# Designing a helical minibinder against an anti-sigma factor

This site on an anti-sigma factor from unclassified Gammaproteobacteria poses a mixed chemical problem. Its helices expose aromatic and aliphatic side chains among acids, amides and a histidine, so a binder must cover greasy surface while accommodating the polar groups beside it. All structures and outcomes here are computed predictions, untested by experiment.

Target sequence: MADKRKKIKERRGQTSKLIDHMLVERHQLLALLLQTSSIKAEKPSDTDLDLLNEFCQVLVDYIAAGHFGLYERIVKKKERRKSVAGTAVQVYPEIDETTQIALSFNEKYDPDNAATDLSQLHEDLSGLGVALTTRIEMEDQLIQQLFDASASVRA

Starting binder, 69 residues: SKFLLELFKERIEELQQEYSELESQPDSDEEQIIKEIIKPEIEILEKIYSILEKREEREEKKKKEKEEQ

The binder presents two helices to the target. Each trial mutates the current lead, initially this starting design, and is judged against it.

## The helix faces opposite target His67 and Phe68

Trial 1 makes L15A/I44L/L45P/K47Q. Binder Leu15 touches target Val75, Ile44 lies against His67, Asp96 and Thr99, Leu45 meets His67, and Lys47 hydrogen-bonds to Gln100 beside Leu103. The combination is predicted to be strongly affinity-reducing. No reliable bound arrangement emerges, plausibly because proline disrupts the second helix, though its effect is not isolated.

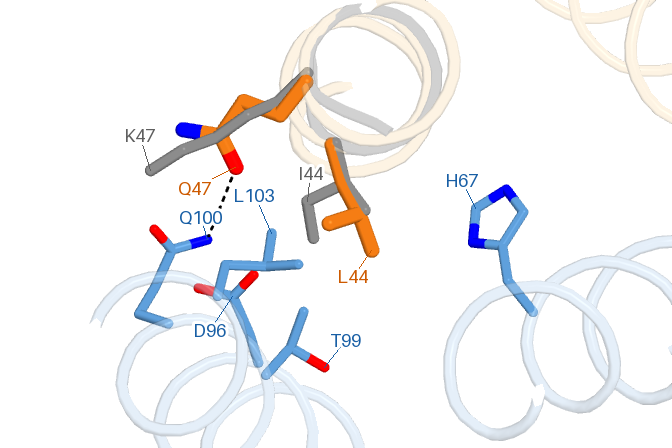
I44L and K47Q near target His67, Asp96, Gln100 and Leu103, with old side chains gray, new ones orange and target residues blue. In every panel, a dashed line is a polar contact in that particular model; the text follows the consensus of the predictions, so the two can differ.

Trial 2 makes L7R/F8S/E43Q. Binder Leu7 and Phe8 cover target Phe68, Phe8 also reaches Ala64, and Glu43 has no lasting partner. Bearing these mutations, the binder is predicted to bind with about unchanged strength, and the current lead stays. Arg7 and Ser8 still meet target Phe68, binder Leu4 joins them, and Arg7 pairs with target Glu72, perhaps offsetting the lost ring.

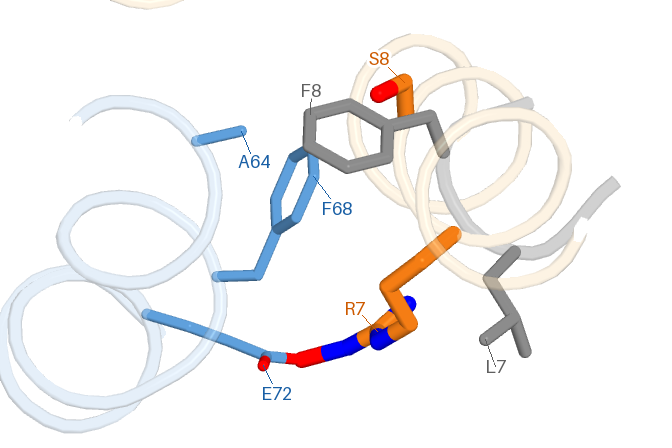
L7R and F8S beside target Ala64, Phe68 and Glu72.

Trial 3 makes F8A/E41I/L45K/I48R. Binder Glu41 hydrogen-bonds to target His67 and Tyr92, while Phe8, Leu45 and Ile48 together cover target Ala64, His67, Phe68 and Leu103. Modeling suggests that the binder loses much of its affinity. The variant cannot be placed with confidence. Removing hydrogen bonds while putting charges into packing positions could both be costly.

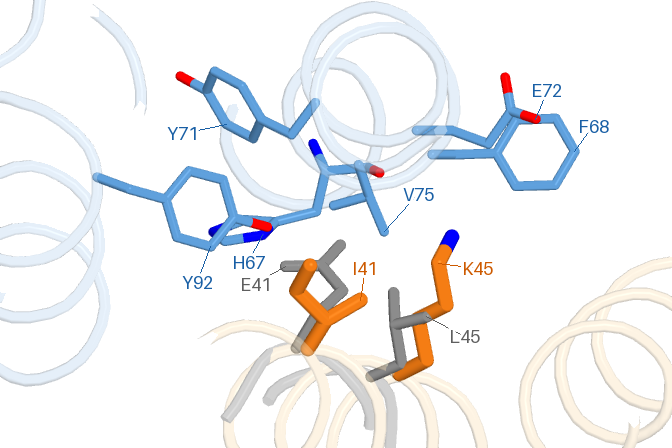
E41I and L45K, laid onto the earlier design's pose, near target His67, Phe68 and Tyr92.

Trial 4, E41K/I48V, reverses the charge facing target His67 and Tyr92 and shortens the side chain against Ala64 and Leu103. The pair is computed to be strongly affinity-reducing. The complex is again uncertain. Lysine cannot accept hydrogen bonds as glutamate does, making it the likelier cause.

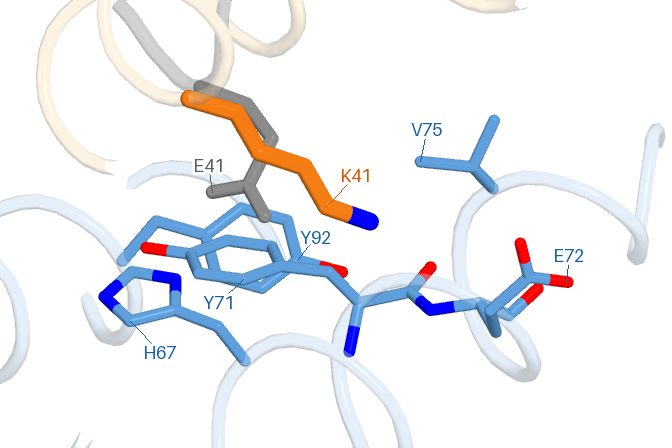
E41K among target His67, Tyr71 and Tyr92.

Trial 5, E41F/E59M, replaces the same hydrogen-bonding glutamate along with binder Glu59, which has no regular contact. This binder is predicted to bind far less strongly. Phe41 nestles among target His67, Tyr71, Val75 and Tyr92 without the hydrogen bonds. Since Met59 stays clear of the target, the likely lesson is that nonpolar contact at position 41 cannot replace them.

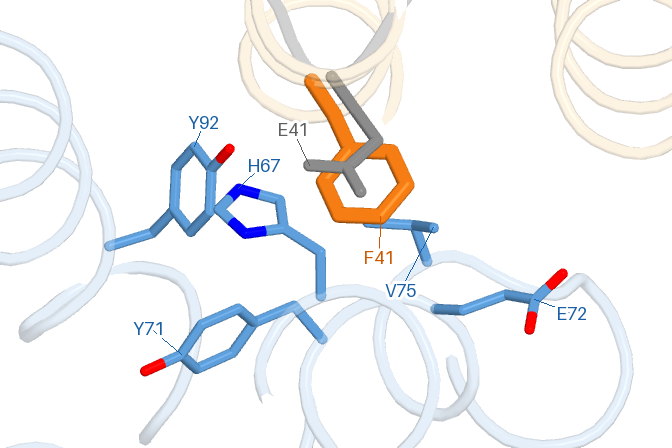
E41F with target His67, Tyr71, Val75 and Tyr92.

Trial 6 makes L7F/I51L/K54N. Binder Leu7 rests on target Phe68 and Ile51 on Val60, while Lys54 grazes Asn113. Modeling suggests a large loss of affinity. With no dependable placement of the variant, contacts cannot explain the loss or assign it to one mutation.

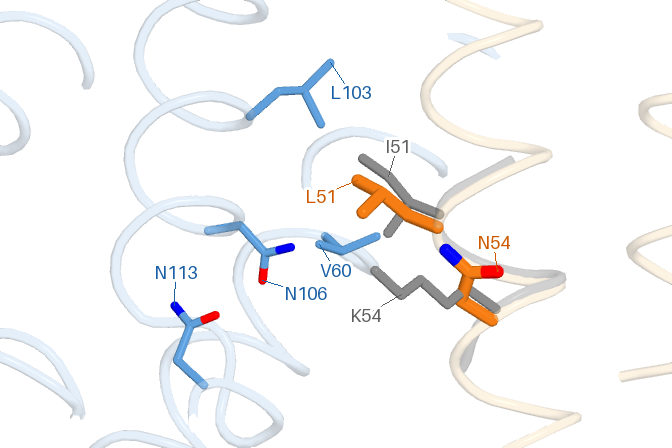
I51L and K54N near target Val60, Leu103, Asn106 and Asn113.

Trial 7 makes R11Y/I48V. Binder Arg11 lies across target Phe68 and forms a salt bridge with Glu72, and Ile48 touches Ala64 and Leu103. The change is predicted to be affinity-reducing. Tyr11 exchanges the salt bridge for a hydrogen bond to the Glu72 backbone, and binder Glu41 loses its bond to target Tyr92. Either may matter. Val48 keeps its neighbors, which supports E41K as the main problem in trial 4.

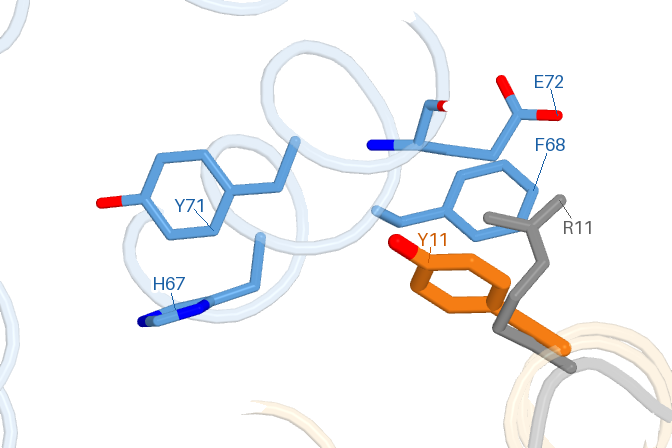
R11Y beside target His67, Phe68, Tyr71 and Glu72.

Trial 8 makes I37F/E41S. Binder Ile37 leans on target Tyr92, near the bonds from Glu41 to His67 and Tyr92. With these mutations, the binder is expected to bind far less strongly. Phe37 adds contact with target Val75, but Ser41 only brushes Tyr92. Serine is probably too short to reach the glutamate's partners.

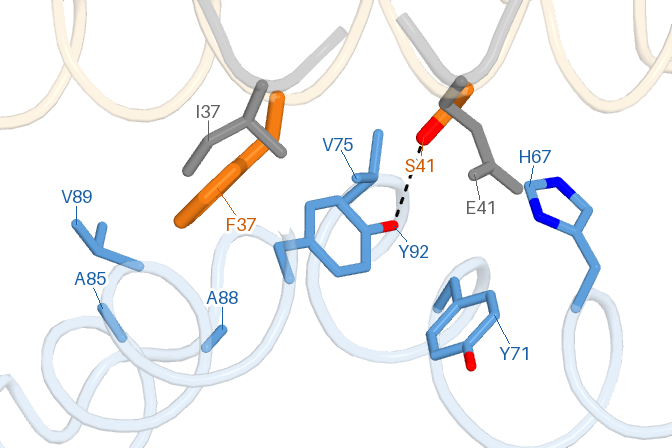
I37F and E41S near target His67, Val75, Val89 and Tyr92.

## From target Asp61 to Tyr92 along the second binder helix

Trial 9 makes E30D/L52Y. Binder Glu30 just reaches target Arg81, and Leu52 skims Val60 and Asp61. Modeling suggests that the binder gains affinity, and this variant becomes the current lead. Tyr52 hydrogen-bonds to target Asp61 and rests against Ala64, while Asp30 has no persistent contact. The tyrosine is the likelier contributor, since a ring tipped with a hydroxyl suits a nonpolar patch bordered by an acid.

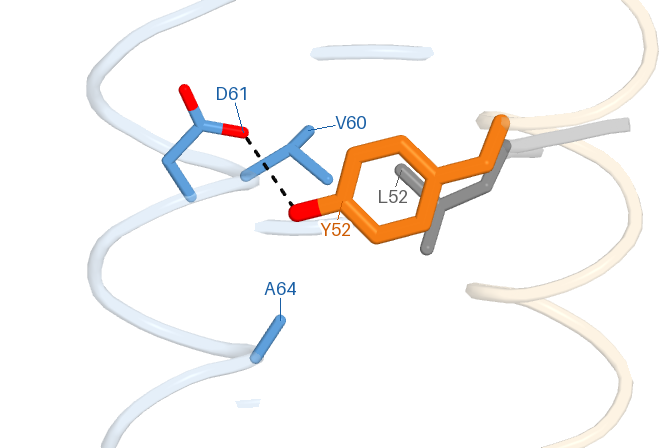
L52Y with target Val60, Asp61 and Ala64.

Trial 10 makes I33V/I37S/E41Q/L45I. In the current lead, Ile33 has no stable partner, Ile37 touches target Tyr92, Glu41 bonds to His67 and Tyr92, and Leu45 grazes His67. The set is predicted to be strongly affinity-reducing. Ile45 meets target His67, but Ser37 leaves Tyr92 and Gln41 lies against Tyr71 without the former bonds. Even a similarly sized amide may be a poor substitute for the carboxylate.

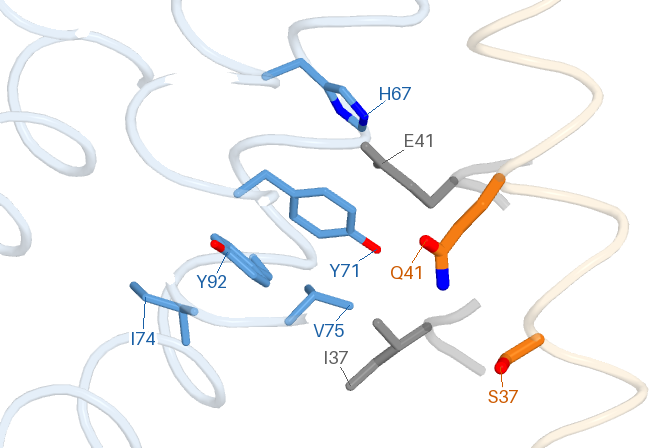
E41Q and I37S near target His67, Tyr71 and Tyr92.

Trial 11 makes E14D/E18V/I51Q. Binder Glu14 pairs with target Lys76, Glu18 with Arg80 and the Lys77 backbone, and Ile51 covers Val60. The resulting binder is predicted to bind far less strongly. Asp14 keeps its salt bridge, whereas Val18 merely brushes target Val75. Gln51 trades Val60 for hydrogen bonds to target Asn106 and the Leu103 backbone, and binder Glu41 releases Tyr92. The new bonds may not repay the cost of stripping water from an amide.

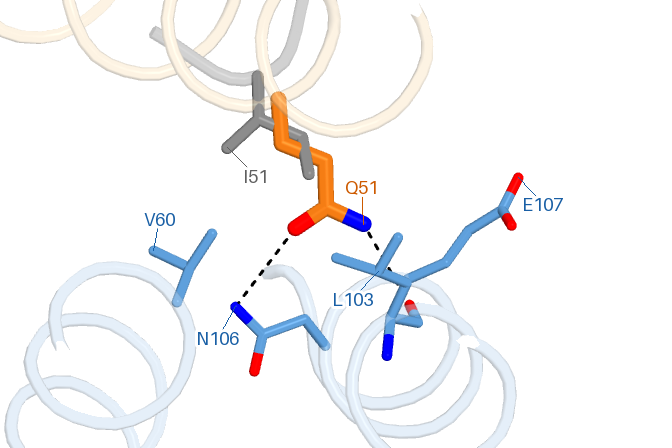
I51Q among target Val60, Leu103, Asn106 and Glu107.

Trial 12 makes L7H/E21S/I34L/Y52H. Binder Leu7 touches target Phe68, Ile34 touches Arg80, Tyr52 engages Asp61 and Ala64, and Glu21 is free. Modeling suggests a large drop in affinity. His7 and His52 make only glancing contacts, and Leu34 leaves Arg80. Histidine seems too short to reproduce the tyrosine's bond, though the other losses could contribute.

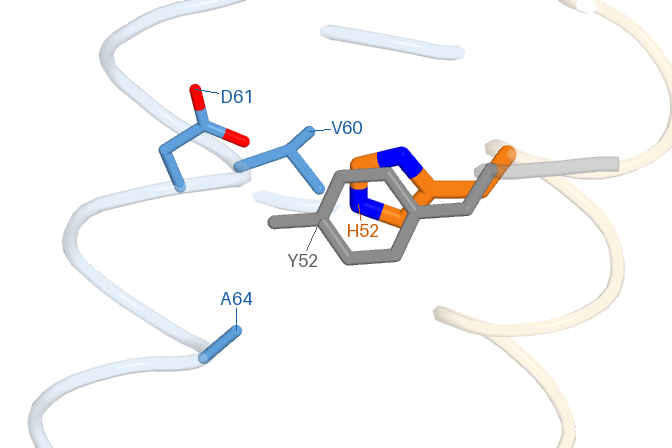
Y52H beside target Val60, Asp61 and Ala64.

## The basic rim around target Lys76 and Arg80

Trial 13 makes E18T/I38V. Binder Glu18 engages target Arg80 and the Lys77 backbone, and Ile38 touches Val75. The change is computed to be roughly affinity-neutral and is not kept. Neither smaller residue holds a lasting contact, suggesting that these interactions add little. Exposed salt bridges often contribute little because water competes for both partners.

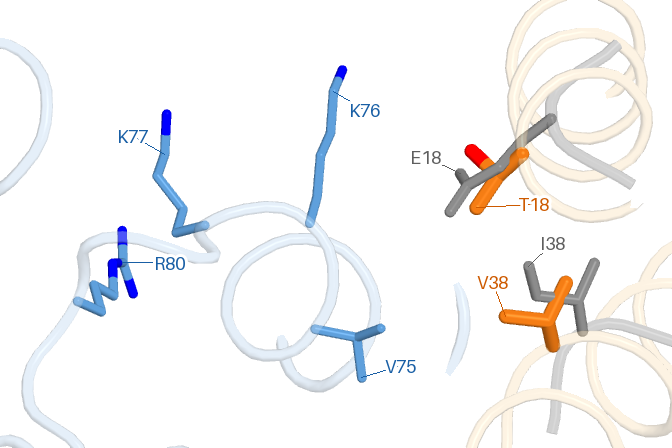
E18T and I38V near target Val75, Lys77 and Arg80.

Trial 14 makes F8L/E14V/E18S, changing a ring against target Phe68 and the acids paired with Lys76 and Arg80. The binder is predicted to bind about as strongly as before, so the current lead stands. Leu8 still touches Phe68, and binder Arg11 gains a bond to that residue's backbone. The rim salt bridges vanish, again suggesting they are dispensable and pointing toward I51Q as the trouble in trial 11.

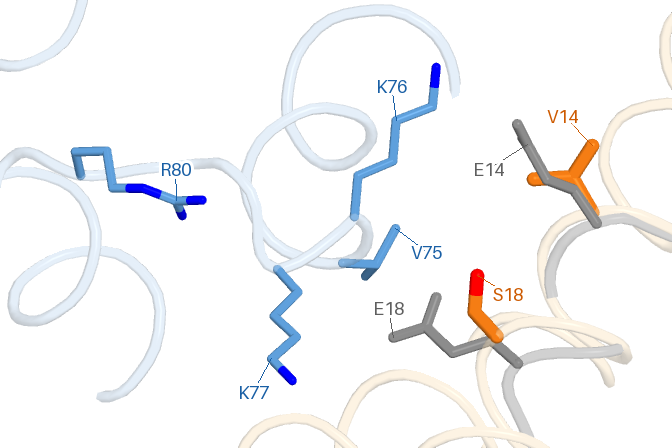
E18S and E14V near target Lys76, Lys77 and Arg80.

## The surface spanning target Val60, Glu107 and Tyr92

Trial 15 makes F8T/D27M/R55W. Binder Phe8 touches target Phe68, loop residue Asp27 is free, and Arg55 lies along Gln57, bonding to its backbone and pairing with Asp61. Modeling suggests a gain in affinity, and all three mutations enter the current lead. Trp55 covers target Gln57 and Val60, Thr8 still meets Phe68, and binder Glu41 adds a backbone hydrogen bond with Tyr92. Burial under the broad indole plausibly outweighs the lost polar contacts, although R55W is not tested alone.

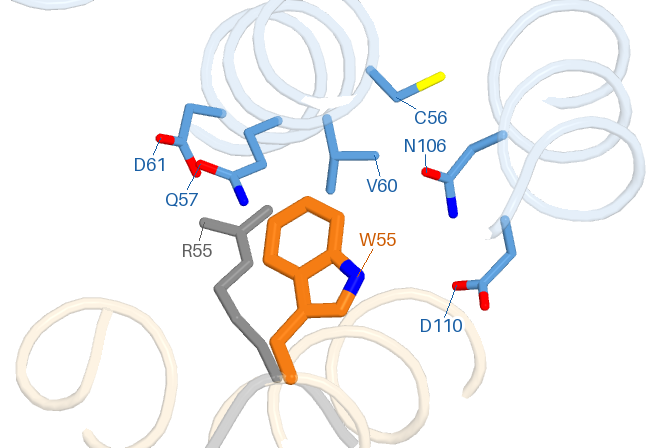
R55W with target Cys56, Gln57, Val60 and Asp61.

Trial 16 makes E18L/L45F/K47R/Q69N. Binder Glu18 now only skims target Val75 and Lys76, Leu45 touches Phe68, Lys47 bonds to Gln100 over Leu103, and Gln69 is free. The set is predicted to be affinity-enhancing and becomes the current lead. Phe45 spans target His67 and Phe68. Arg47 keeps the lysine's contacts and adds a hydrogen bond to target Ser104 and a salt bridge with Glu107. The larger ring and the guanidinium, which can serve several partners at once, may both help, while Leu18 and Asn69 have little or no contact.

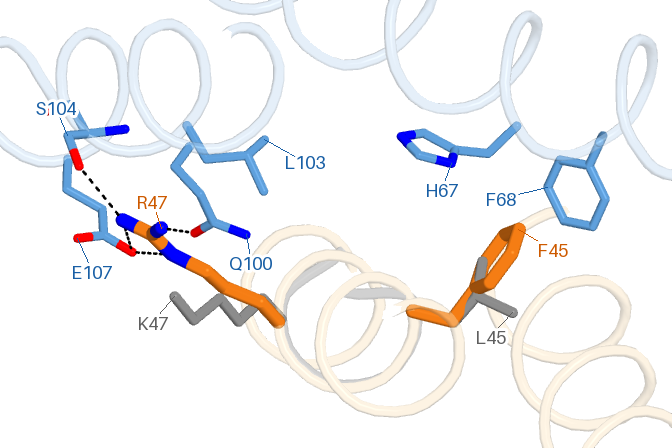
K47R and L45F with target His67, Phe68, Gln100, Ser104 and Glu107.

Trial 17 makes E14D/E21D/I37F/E41W. Binder Glu14 pairs with target Lys76, Glu21 is free, Ile37 covers Val89 and Tyr92, and Glu41 bonds to His67 and Tyr92. This binder is predicted to bind less strongly. Trp41 retains a bond to target His67 and meets Leu70, Tyr71 and Val75, but gives up Tyr92. Asp14 shifts to target Tyr71, and Phe37 keeps the isoleucine's neighbors. Losing the Tyr92 bonds is a likely cause, consistent with the other replacements at position 41.

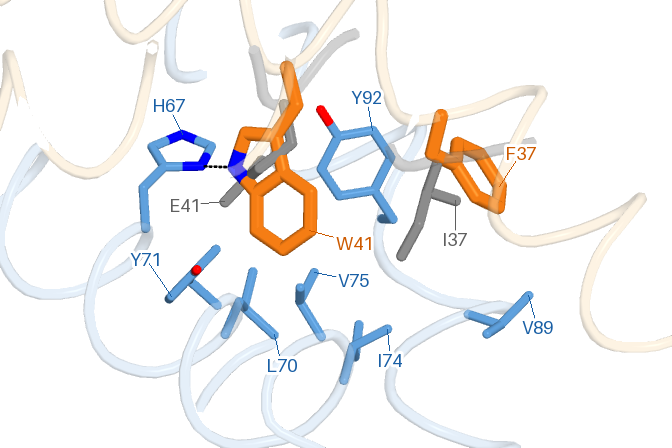
E41W and I37F among target His67, Leu70, Tyr71, Val89 and Tyr92.

Trial 18 makes I33Q/P40T, where binder Ile33 touches target Val89 and Pro40 touches Tyr92. Modeling suggests that the binder roughly retains its affinity, and the mutations are not kept. Both contacts persist, and Thr40 picks up target Asp96 as binder Ile44 lets it go, so contact seems mostly to be redistributed.

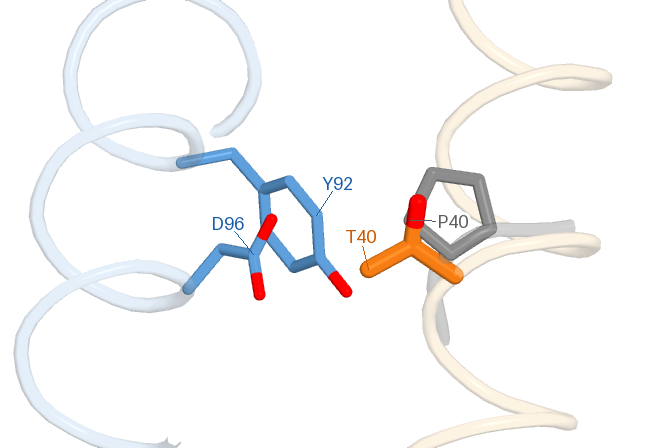
P40T beside target Tyr92 and Asp96.

## The interface as a whole

The best design comes from trial 16 and carries F8T/E18L/D27M/E30D/L45F/K47R/L52Y/R55W/Q69N. It is predicted to bind far better than the start, with a confidently modeled interface.

Final sequence: SKFLLELTKERIEELQQLYSELESQPMSDDEQIIKEIIKPEIEIFERIYSIYEKWEEREEKKKKEKEEN

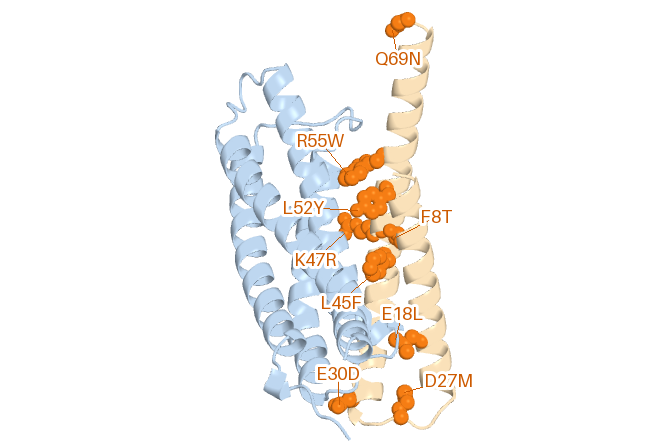
The final complex, with the target pale blue, the binder pale orange and side chains that differ from the start as orange spheres.

The predictions favor an interface carried mainly by the binder's second helix, with glutamate at position 41 bonding to target His67 and Tyr92. Every variant that replaces it fares worse, whether with a nonpolar, aromatic, neutral polar or basic residue, although each carries other mutations too. Around it, binder Ile37, Ile44, Ile48 and Ile51 supply nonpolar contact from target Val89 and Tyr92 through to Val60 and Leu103.

The favored designs also place binder Phe45 against target His67 and Phe68, Arg47 toward Gln100, Ser104 and Glu107, Tyr52 toward Asp61, and Trp55 over Cys56, Gln57 and Val60. These arrive in combinations, so their individual benefits remain inferences. On the first helix, binder Leu7 and Arg11 cover target Phe68, while position 8 accepts smaller residues and the rim salt bridges from positions 14 and 18 appear optional.

The predictions argue against replacing binder Glu41, and they counsel caution with proline at position 45, positive charges at 45 and 48, substitutes for Ile51, and histidine at 52. Added nonpolar contact looks most useful where it leaves the hydrogen bonds to target His67 and Tyr92 intact.